Side-chain edits in a minibinder against Sphingomonas CheW

The starting design was a 63-residue minibinder that laid two helices against the purine-binding chemotaxis protein CheW from Sphingomonas. Every structure and binding outcome described here is a prediction, with no affinity measurement behind it.

Target sequence: MSGETEVVVFGIDDTLFALPVTVVREILDRRPVFRVPSAPDWLVGLIDLRGQSVALIDLRSFSSSKATEIGPDARILIVETGKDGSDVNDPCLGLLVDQVLDVTRLMREDVENVPAIVPQHGPWRLSGVLRRDEQFVGLLDMKAISALADDALYACEAVAA

Starting design: SRKMTKEQRERAENKMDKFMIQAFLALYKEHGGKIEEHLDELEEIFDDIREDYEKAIEEYENQ

The first helix made most of the interface. Its Asn14, Asp17 and Met20 sat along the target loop from Pro119 to Trp124, and its Lys18 reached the target's Phe62, Ser63 and Trp124. Farther along, the binder's Ile21, Phe24 and Leu25 covered a hydrophobic surface around target Leu126 and Val129, while its Tyr28 and Lys29 met target Phe136. From the second helix, Leu39, Leu42 and Phe46 rested on the target stretch from Pro115 to Pro119. Each mutant was made from the incumbent, the best design up to that point, and compared with it.

Taken on its own, K29L appeared to disfavor binding in the prediction. Lys29, near the end of the binder's first helix, had leaned on target Phe136, and with leucine there the complex could not be modelled with confidence. Leucine is often a good partner for an aromatic ring, but its branched end may have needed room that a flexible lysine did not.

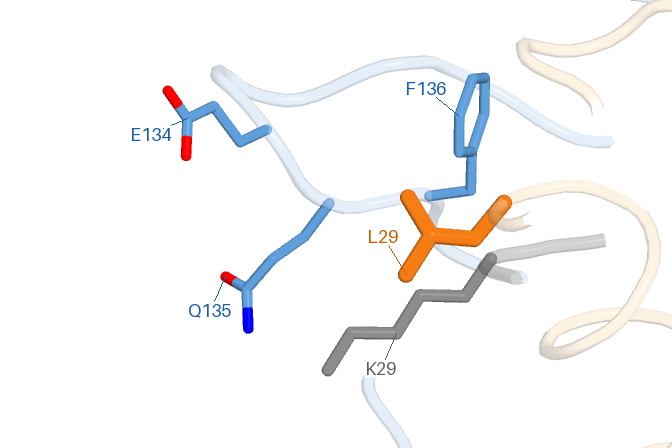
K29L beside target Glu134, Gln135 and Phe136, with the old side chain in gray, the new one in orange and target residues in blue. Here and below, any dashes link polar atoms that lie close in one sampled model; some don't hold up in repeat predictions, and the text doesn't count them.

The N14D mutant was predicted to bind about as well as the incumbent. The binder's Asn14 had touched target Pro123 and Trp124. Aspartate, similar in shape but negatively charged, kept only Pro123, and binder Lys18 lost target Ser63. Those contacts apparently mattered little in this setting, and the edit was not kept.

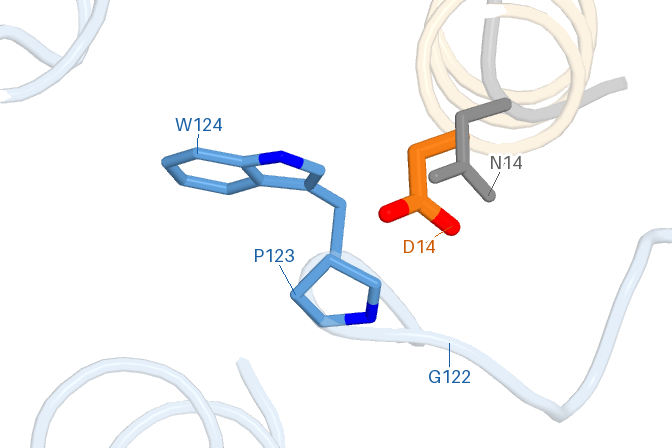
N14D beside target Gly122, Pro123 and Trp124.

The takeaway for G33W was that predicted binding deteriorated. Gly33, in the loop between the binder's helices, had only grazed target Glu112 and Phe136, and the tryptophan mutant had no reliable placement. The large ring may have crowded the edge of the interface, or the turn may have needed glycine's backbone freedom.

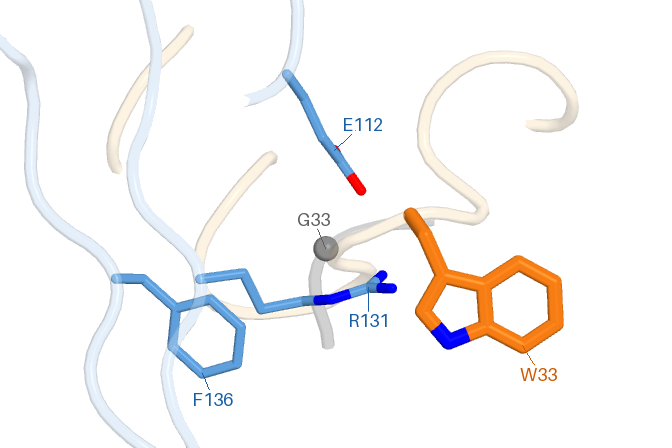
G33W laid onto the earlier design's pose, near target Glu112, Arg131 and Phe136.

For L39F, the computed verdict was destabilizing for binding. Leu39 on the binder's second helix had rested against target Pro115, and phenylalanine left the docking uncertain. Both side chains are hydrophobic, so the size or shape of the ring was the likelier problem.

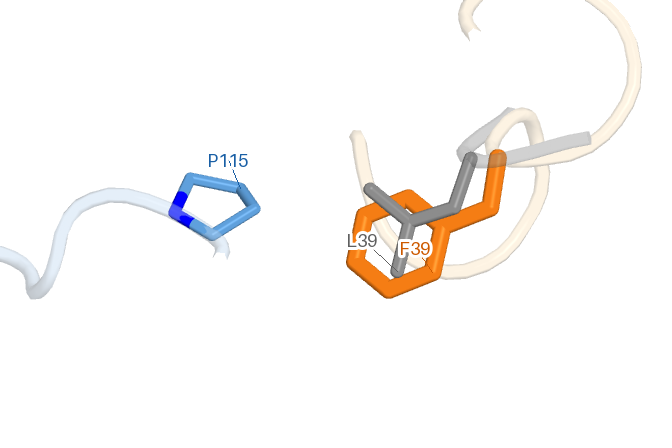
L39F beside target Pro115.

The pair L25W and L39F was worth a look, because it severely impaired predicted binding. The binder's two leucines had met target Val129 and Pro115, respectively, and no dependable pose emerged once both were enlarged. The drop exceeded that for L39F alone, suggesting that tryptophan added a penalty of its own, perhaps by holding the helix off the target's strands.

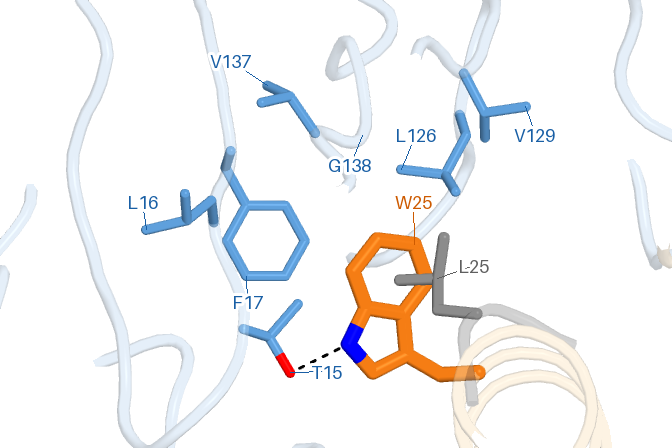
L25W among target Phe17, Leu126, Val129 and Gly138.

By itself, K29A appeared to favor binding in the model. The binder's Ala29 still touched target Phe136, so that contact needed neither a long chain nor a charge. Toward the other end of the helix, binder Arg11 gained target Ser63, Ser64 and Ser65, while binder Lys18 let go of Ser63. A smaller residue may have let the helix settle differently, which would fit leucine's poor showing here. This mutant became the incumbent.

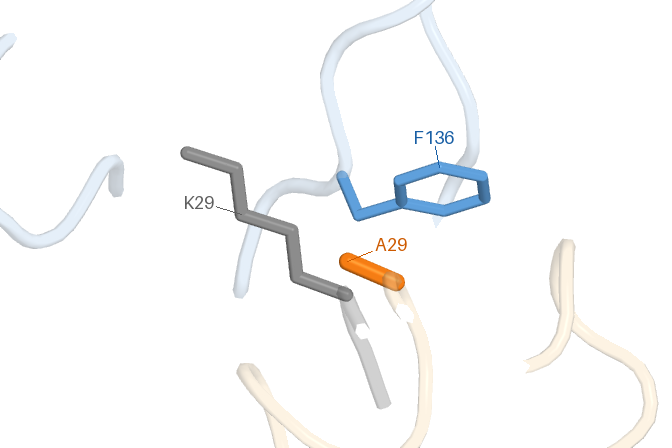
K29A beside target Phe136.

The R11A mutant was expected to bind less avidly than the incumbent. The binder's Arg11 had formed a salt bridge with target Asp41 and lain along target Ser63 to Ser65. Alanine made no lasting contact, and binder Asn14 also lost a hydrogen bond to the backbone of target Phe62. Arginine's reach and positive charge probably tethered this end of the helix.

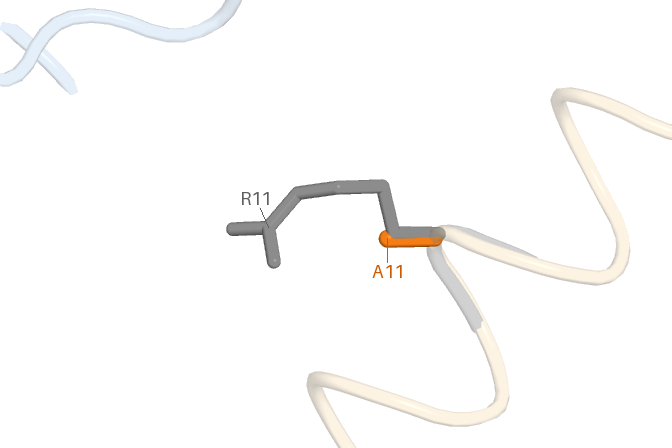
R11A, with the old binder laid onto the new pose and no target residue close enough to be drawn.

For L25F with L42A, the takeaway was that modelled binding deteriorated sharply. The binder's Leu25 had fitted against target Leu126, Val129 and Gly138, and its Leu42 against target Ile117. The mutant could not be placed with any certainty. Crowding at the first site and lost hydrophobic contact at the second were both plausible, but neither edit was tried alone.

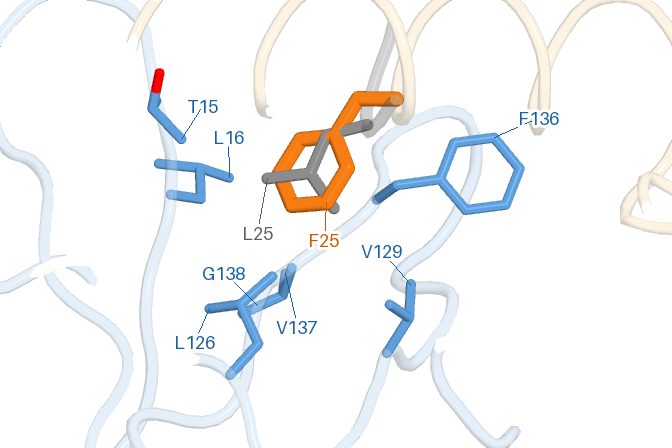
L25F among target Leu126, Val129, Phe136 and Gly138.

The edit F24Y drew a computed verdict of destabilizing for binding. Like the binder's Phe24, tyrosine touched target Val114, Pro115, Val118, Leu126 and Val129, so the local contacts did not explain the drop. One inference is that a hydroxyl was costly to bury among these nonpolar side chains. Farther off, binder Asn14 lost both target Pro123 and its hydrogen bond to the target's Phe62 backbone.

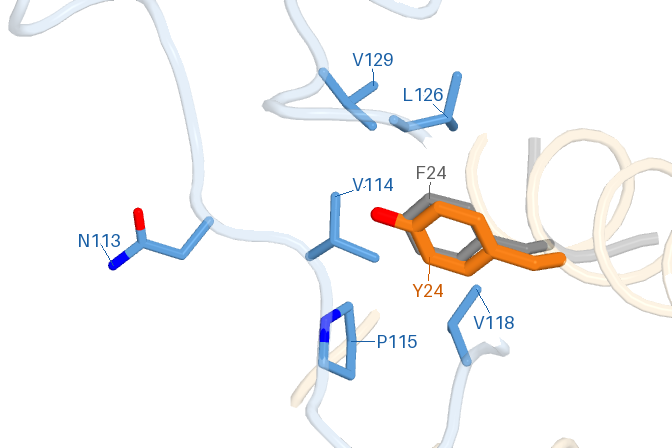
F24Y among target Val114, Pro115, Val118, Leu126 and Val129.

Q22S with Y28I merited a look, because it did not move predicted binding. The binder's Gln22 had scarcely reached target Thr15, whereas serine hydrogen-bonded to it. Binder Ile28 kept target Phe136 but gave up the tyrosine's hydrogen bond to target Glu112 and its packing there and on Val129. The binder's Arg11 also lost target Ser63 and Ser64, and its Asn14 lost the bond to target Phe62. Gains and losses may have cancelled, or all been small. Neither edit was carried forward.

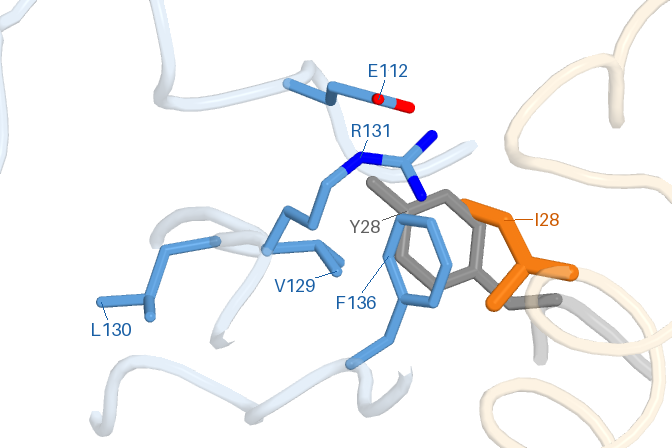
Y28I near target Glu112, Val129, Arg131 and Phe136.

Taken together, I21Y and F24Y appeared to disfavor binding in the prediction. The binder's Ile21 and Phe24 had shared target Leu126 in the hydrophobic middle of the site, and the double tyrosine gave no trustworthy pose. Added bulk and polarity probably suited this surface poorly, although F24Y had already fared worse alone and the part played by I21Y remained unclear.

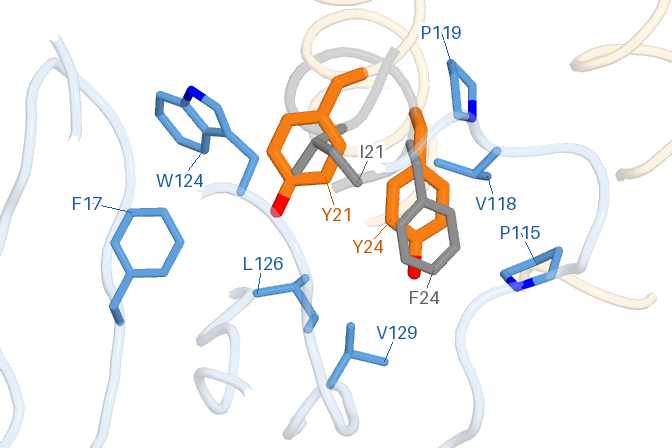
I21Y and F24Y among target Phe17, Val118, Trp124, Leu126 and Val129.

The K18M mutant was predicted to hold the target about as well as the incumbent. The binder's Lys18 had made a salt bridge with target Asp13 and touched Trp124. Methionine traded the salt bridge for broader packing across target Thr15, Phe17, Phe62, Ser63 and Trp124. Binder Ile21 gained target Phe17, while binder Arg11 left target Ser63 to Ser65. The new packing seemingly only paid for what was lost, and lysine stayed.

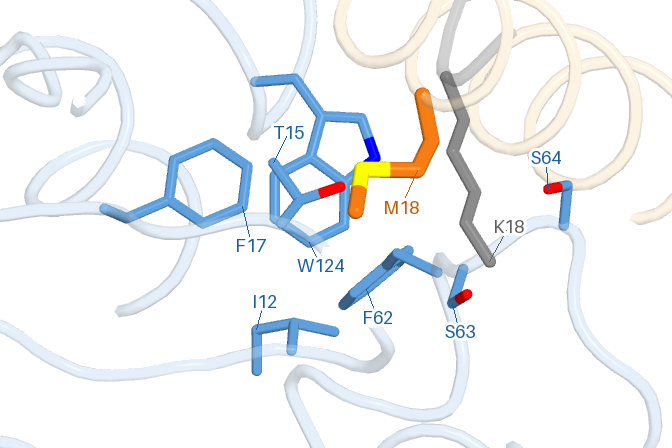
K18M among target Thr15, Phe17, Phe62, Ser63 and Trp124.

The takeaway for N14D, this time on the design carrying K29A, was that predicted binding deteriorated. Here the binder's Asn14 had hydrogen-bonded to the backbone of target Phe62. Aspartate still touched Phe62 but lost that bond and target Pro123, and binder Arg11 came away from target Ser63 to Ser65. An aspartate side chain cannot donate a hydrogen bond as asparagine can, which may explain why the edit mattered here but not in the starting design, where the bond was absent.

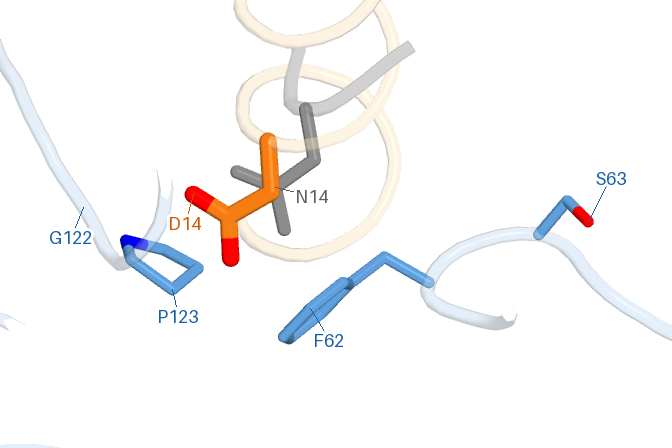
N14D beside target Phe62, Ser63 and Pro123.

On R50L, the modelled verdict was destabilizing for binding. Neither arginine nor leucine at this position on the binder's second helix held a steady contact with the target. Elsewhere, target Ser63 passed from binder Arg11 to binder Lys18, and binder Tyr28 lost its packing against target Glu112. These small shifts offered no clear explanation, though an indirect effect on the binder's own helices was possible.

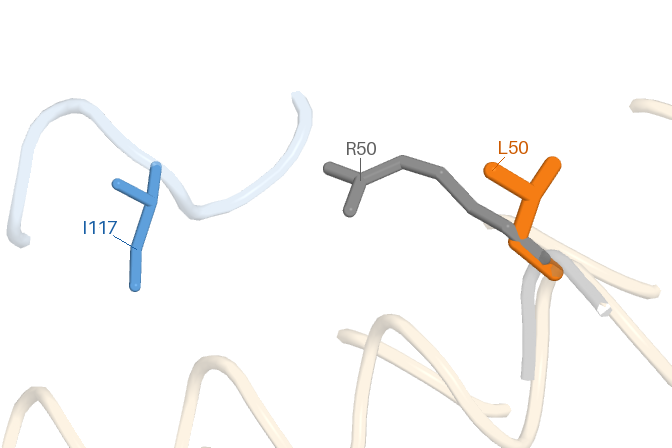
R50L near target Ile117.

L39D deserved a look, because it greatly impaired predicted binding. The binder's Leu39 had covered target Pro115, and with aspartate the model found no convincing arrangement. A short, charged side chain is a poor partner for proline's nonpolar ring. Together with L39F, this suggested that the position needed both hydrophobic character and moderate size.

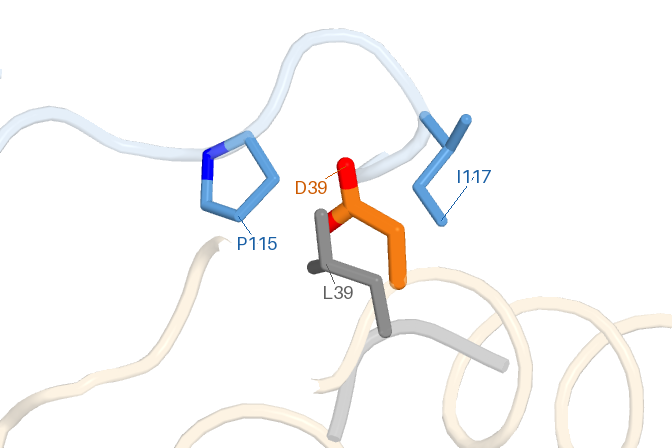
L39D beside target Pro115 and Ile117.

On its own, A29V appeared to disfavor binding strongly in the model. The binder's Ala29 had sat against target Phe136, and the valine mutant could not be docked reliably. Valine branches right next to the backbone and is less comfortable in a helix. Across this position, the likeliest reading was a tight space that alanine fitted, lysine could bend away from, and branched side chains crowded.

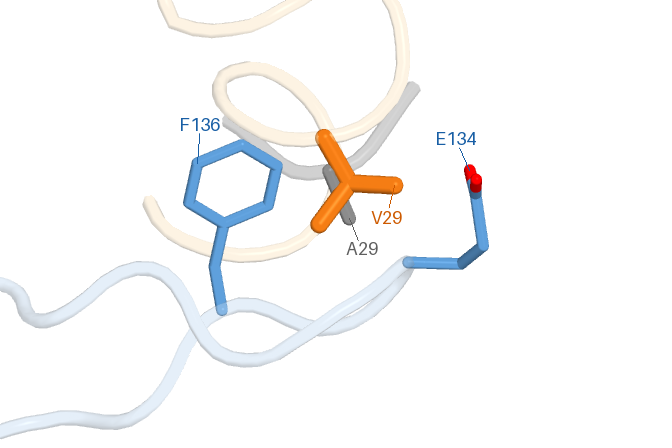
A29V beside target Glu134 and Phe136.

The K18F mutant was predicted to bind far more avidly than the incumbent. The binder gave up its salt bridge to target Asp13, and its new ring packed against target Ile12, Asp13, Phe17, Ser63 and Trp124. Binder Arg11 exchanged target Ser63 to Ser65 for a hydrogen bond to the target's Ser61 backbone. The backbone of binder Asn14 bonded to target Trp124, and binder Phe19 reached target Ser64. A rigid aromatic ring probably filled this largely hydrophobic pocket better than flexible methionine, which had only matched lysine. The mutant, carrying K18F and K29A, became the incumbent.

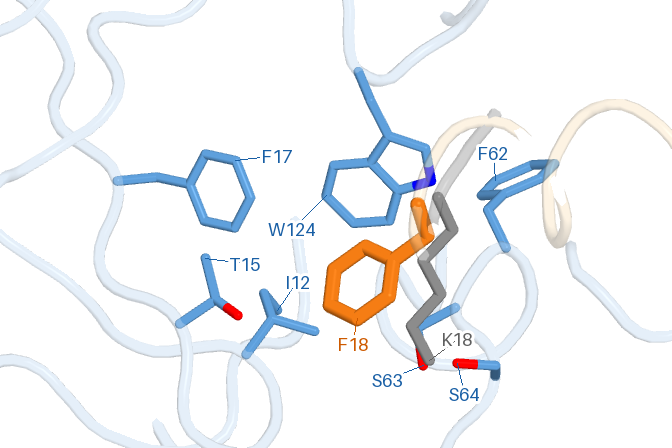
K18F among target Ile12, Phe17, Phe62, Ser63 and Trp124.

With N14M, the takeaway was that computed binding deteriorated. Methionine kept binder Asn14's contacts with target Phe62 and Pro123, along with the backbone hydrogen bond to target Trp124. The binder's Arg11, Lys15 and Phe18 gained packing around target Ser61 and Phe62, while its Asp17 lost target Pro119. The contacts did not readily account for the result, although the longer side chain may have nudged the helix out of its preferred seat.

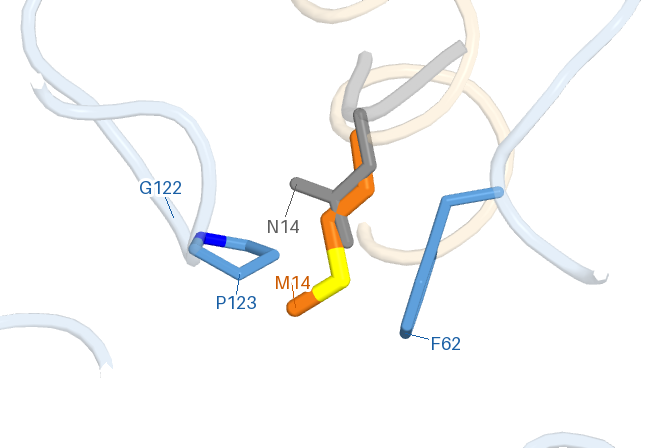
N14M beside target Phe62, Gly122 and Pro123.

For F19D with Y28V, the predicted verdict was stabilizing for binding. Where the binder's Phe19 had simply rested on target Ser64, aspartate hydrogen-bonded to it, and binder Lys15 reached the same serine. Binder Val28 kept target Phe136 but shed the tyrosine's contacts with target Glu112 and Val129, and binder Ile35 lost target Pro115. A polar partner may have suited the serine loop better than a ring, but neither edit was isolated, so the credit belonged to the pair. Both were kept.

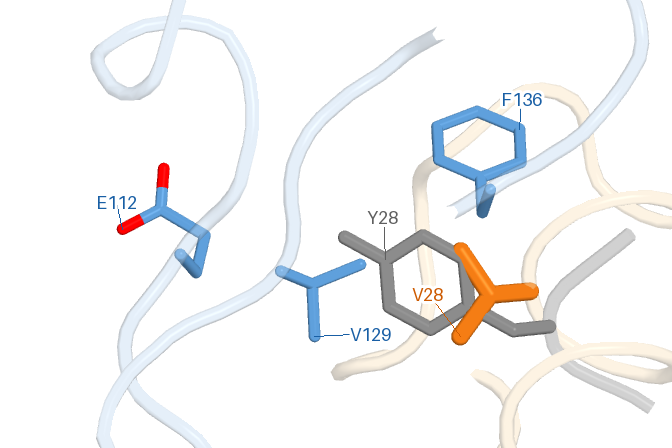
Y28V near target Glu112, Val129 and Phe136.

That mutant was the best design overall. It differed from the start by K18F, F19D, Y28V and K29A, had a confidently modelled interface, and was predicted to bind far better.

Final design: SRKMTKEQRERAENKMDFDMIQAFLALVAEHGGKIEEHLDELEEIFDDIREDYEKAIEEYENQ

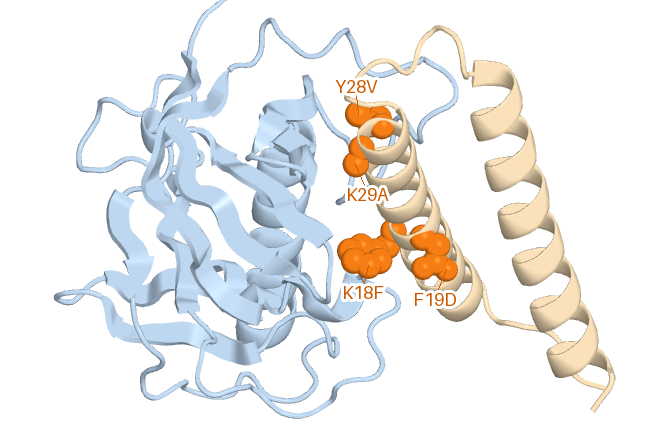
The whole final complex, with the target in pale blue, the binder in pale orange and the side chains that differ from the start as orange spheres.

Against this target, the predictions favored a helix with a closely fitted nonpolar face. At binder position 18 they preferred phenylalanine, set among target Ile12, Phe17 and Trp124, to lysine or methionine. The binder's Ile21, Phe24 and Leu25 carried the middle of the interface over target Leu126 and Val129, and its Leu39, Leu42 and Phe46 covered target Pro115, Ile117 and Val118. Beside target Phe136, alanine did best at binder position 29, while position 28 tolerated a smaller aliphatic residue, at least alongside a second edit.

Around that core, the predictions favored polar side chains: arginine at binder position 11 to pair with target Asp41, and asparagine at position 14 between target Phe62 and Pro123. The best design also made hydrogen bonds from its Glu13 and Asp17 to target His121, from its Gln22 to target Thr15, and from its Asp19 to target Ser64. On the binder, the predictions disfavored branched residues at position 29, a hydroxyl on the ring at 24, phenylalanine or aspartate at 39, tryptophan in place of Gly33, and leucine in place of Arg50. Large aromatics at position 25 also looked best avoided, though they were tried only in pairs of edits.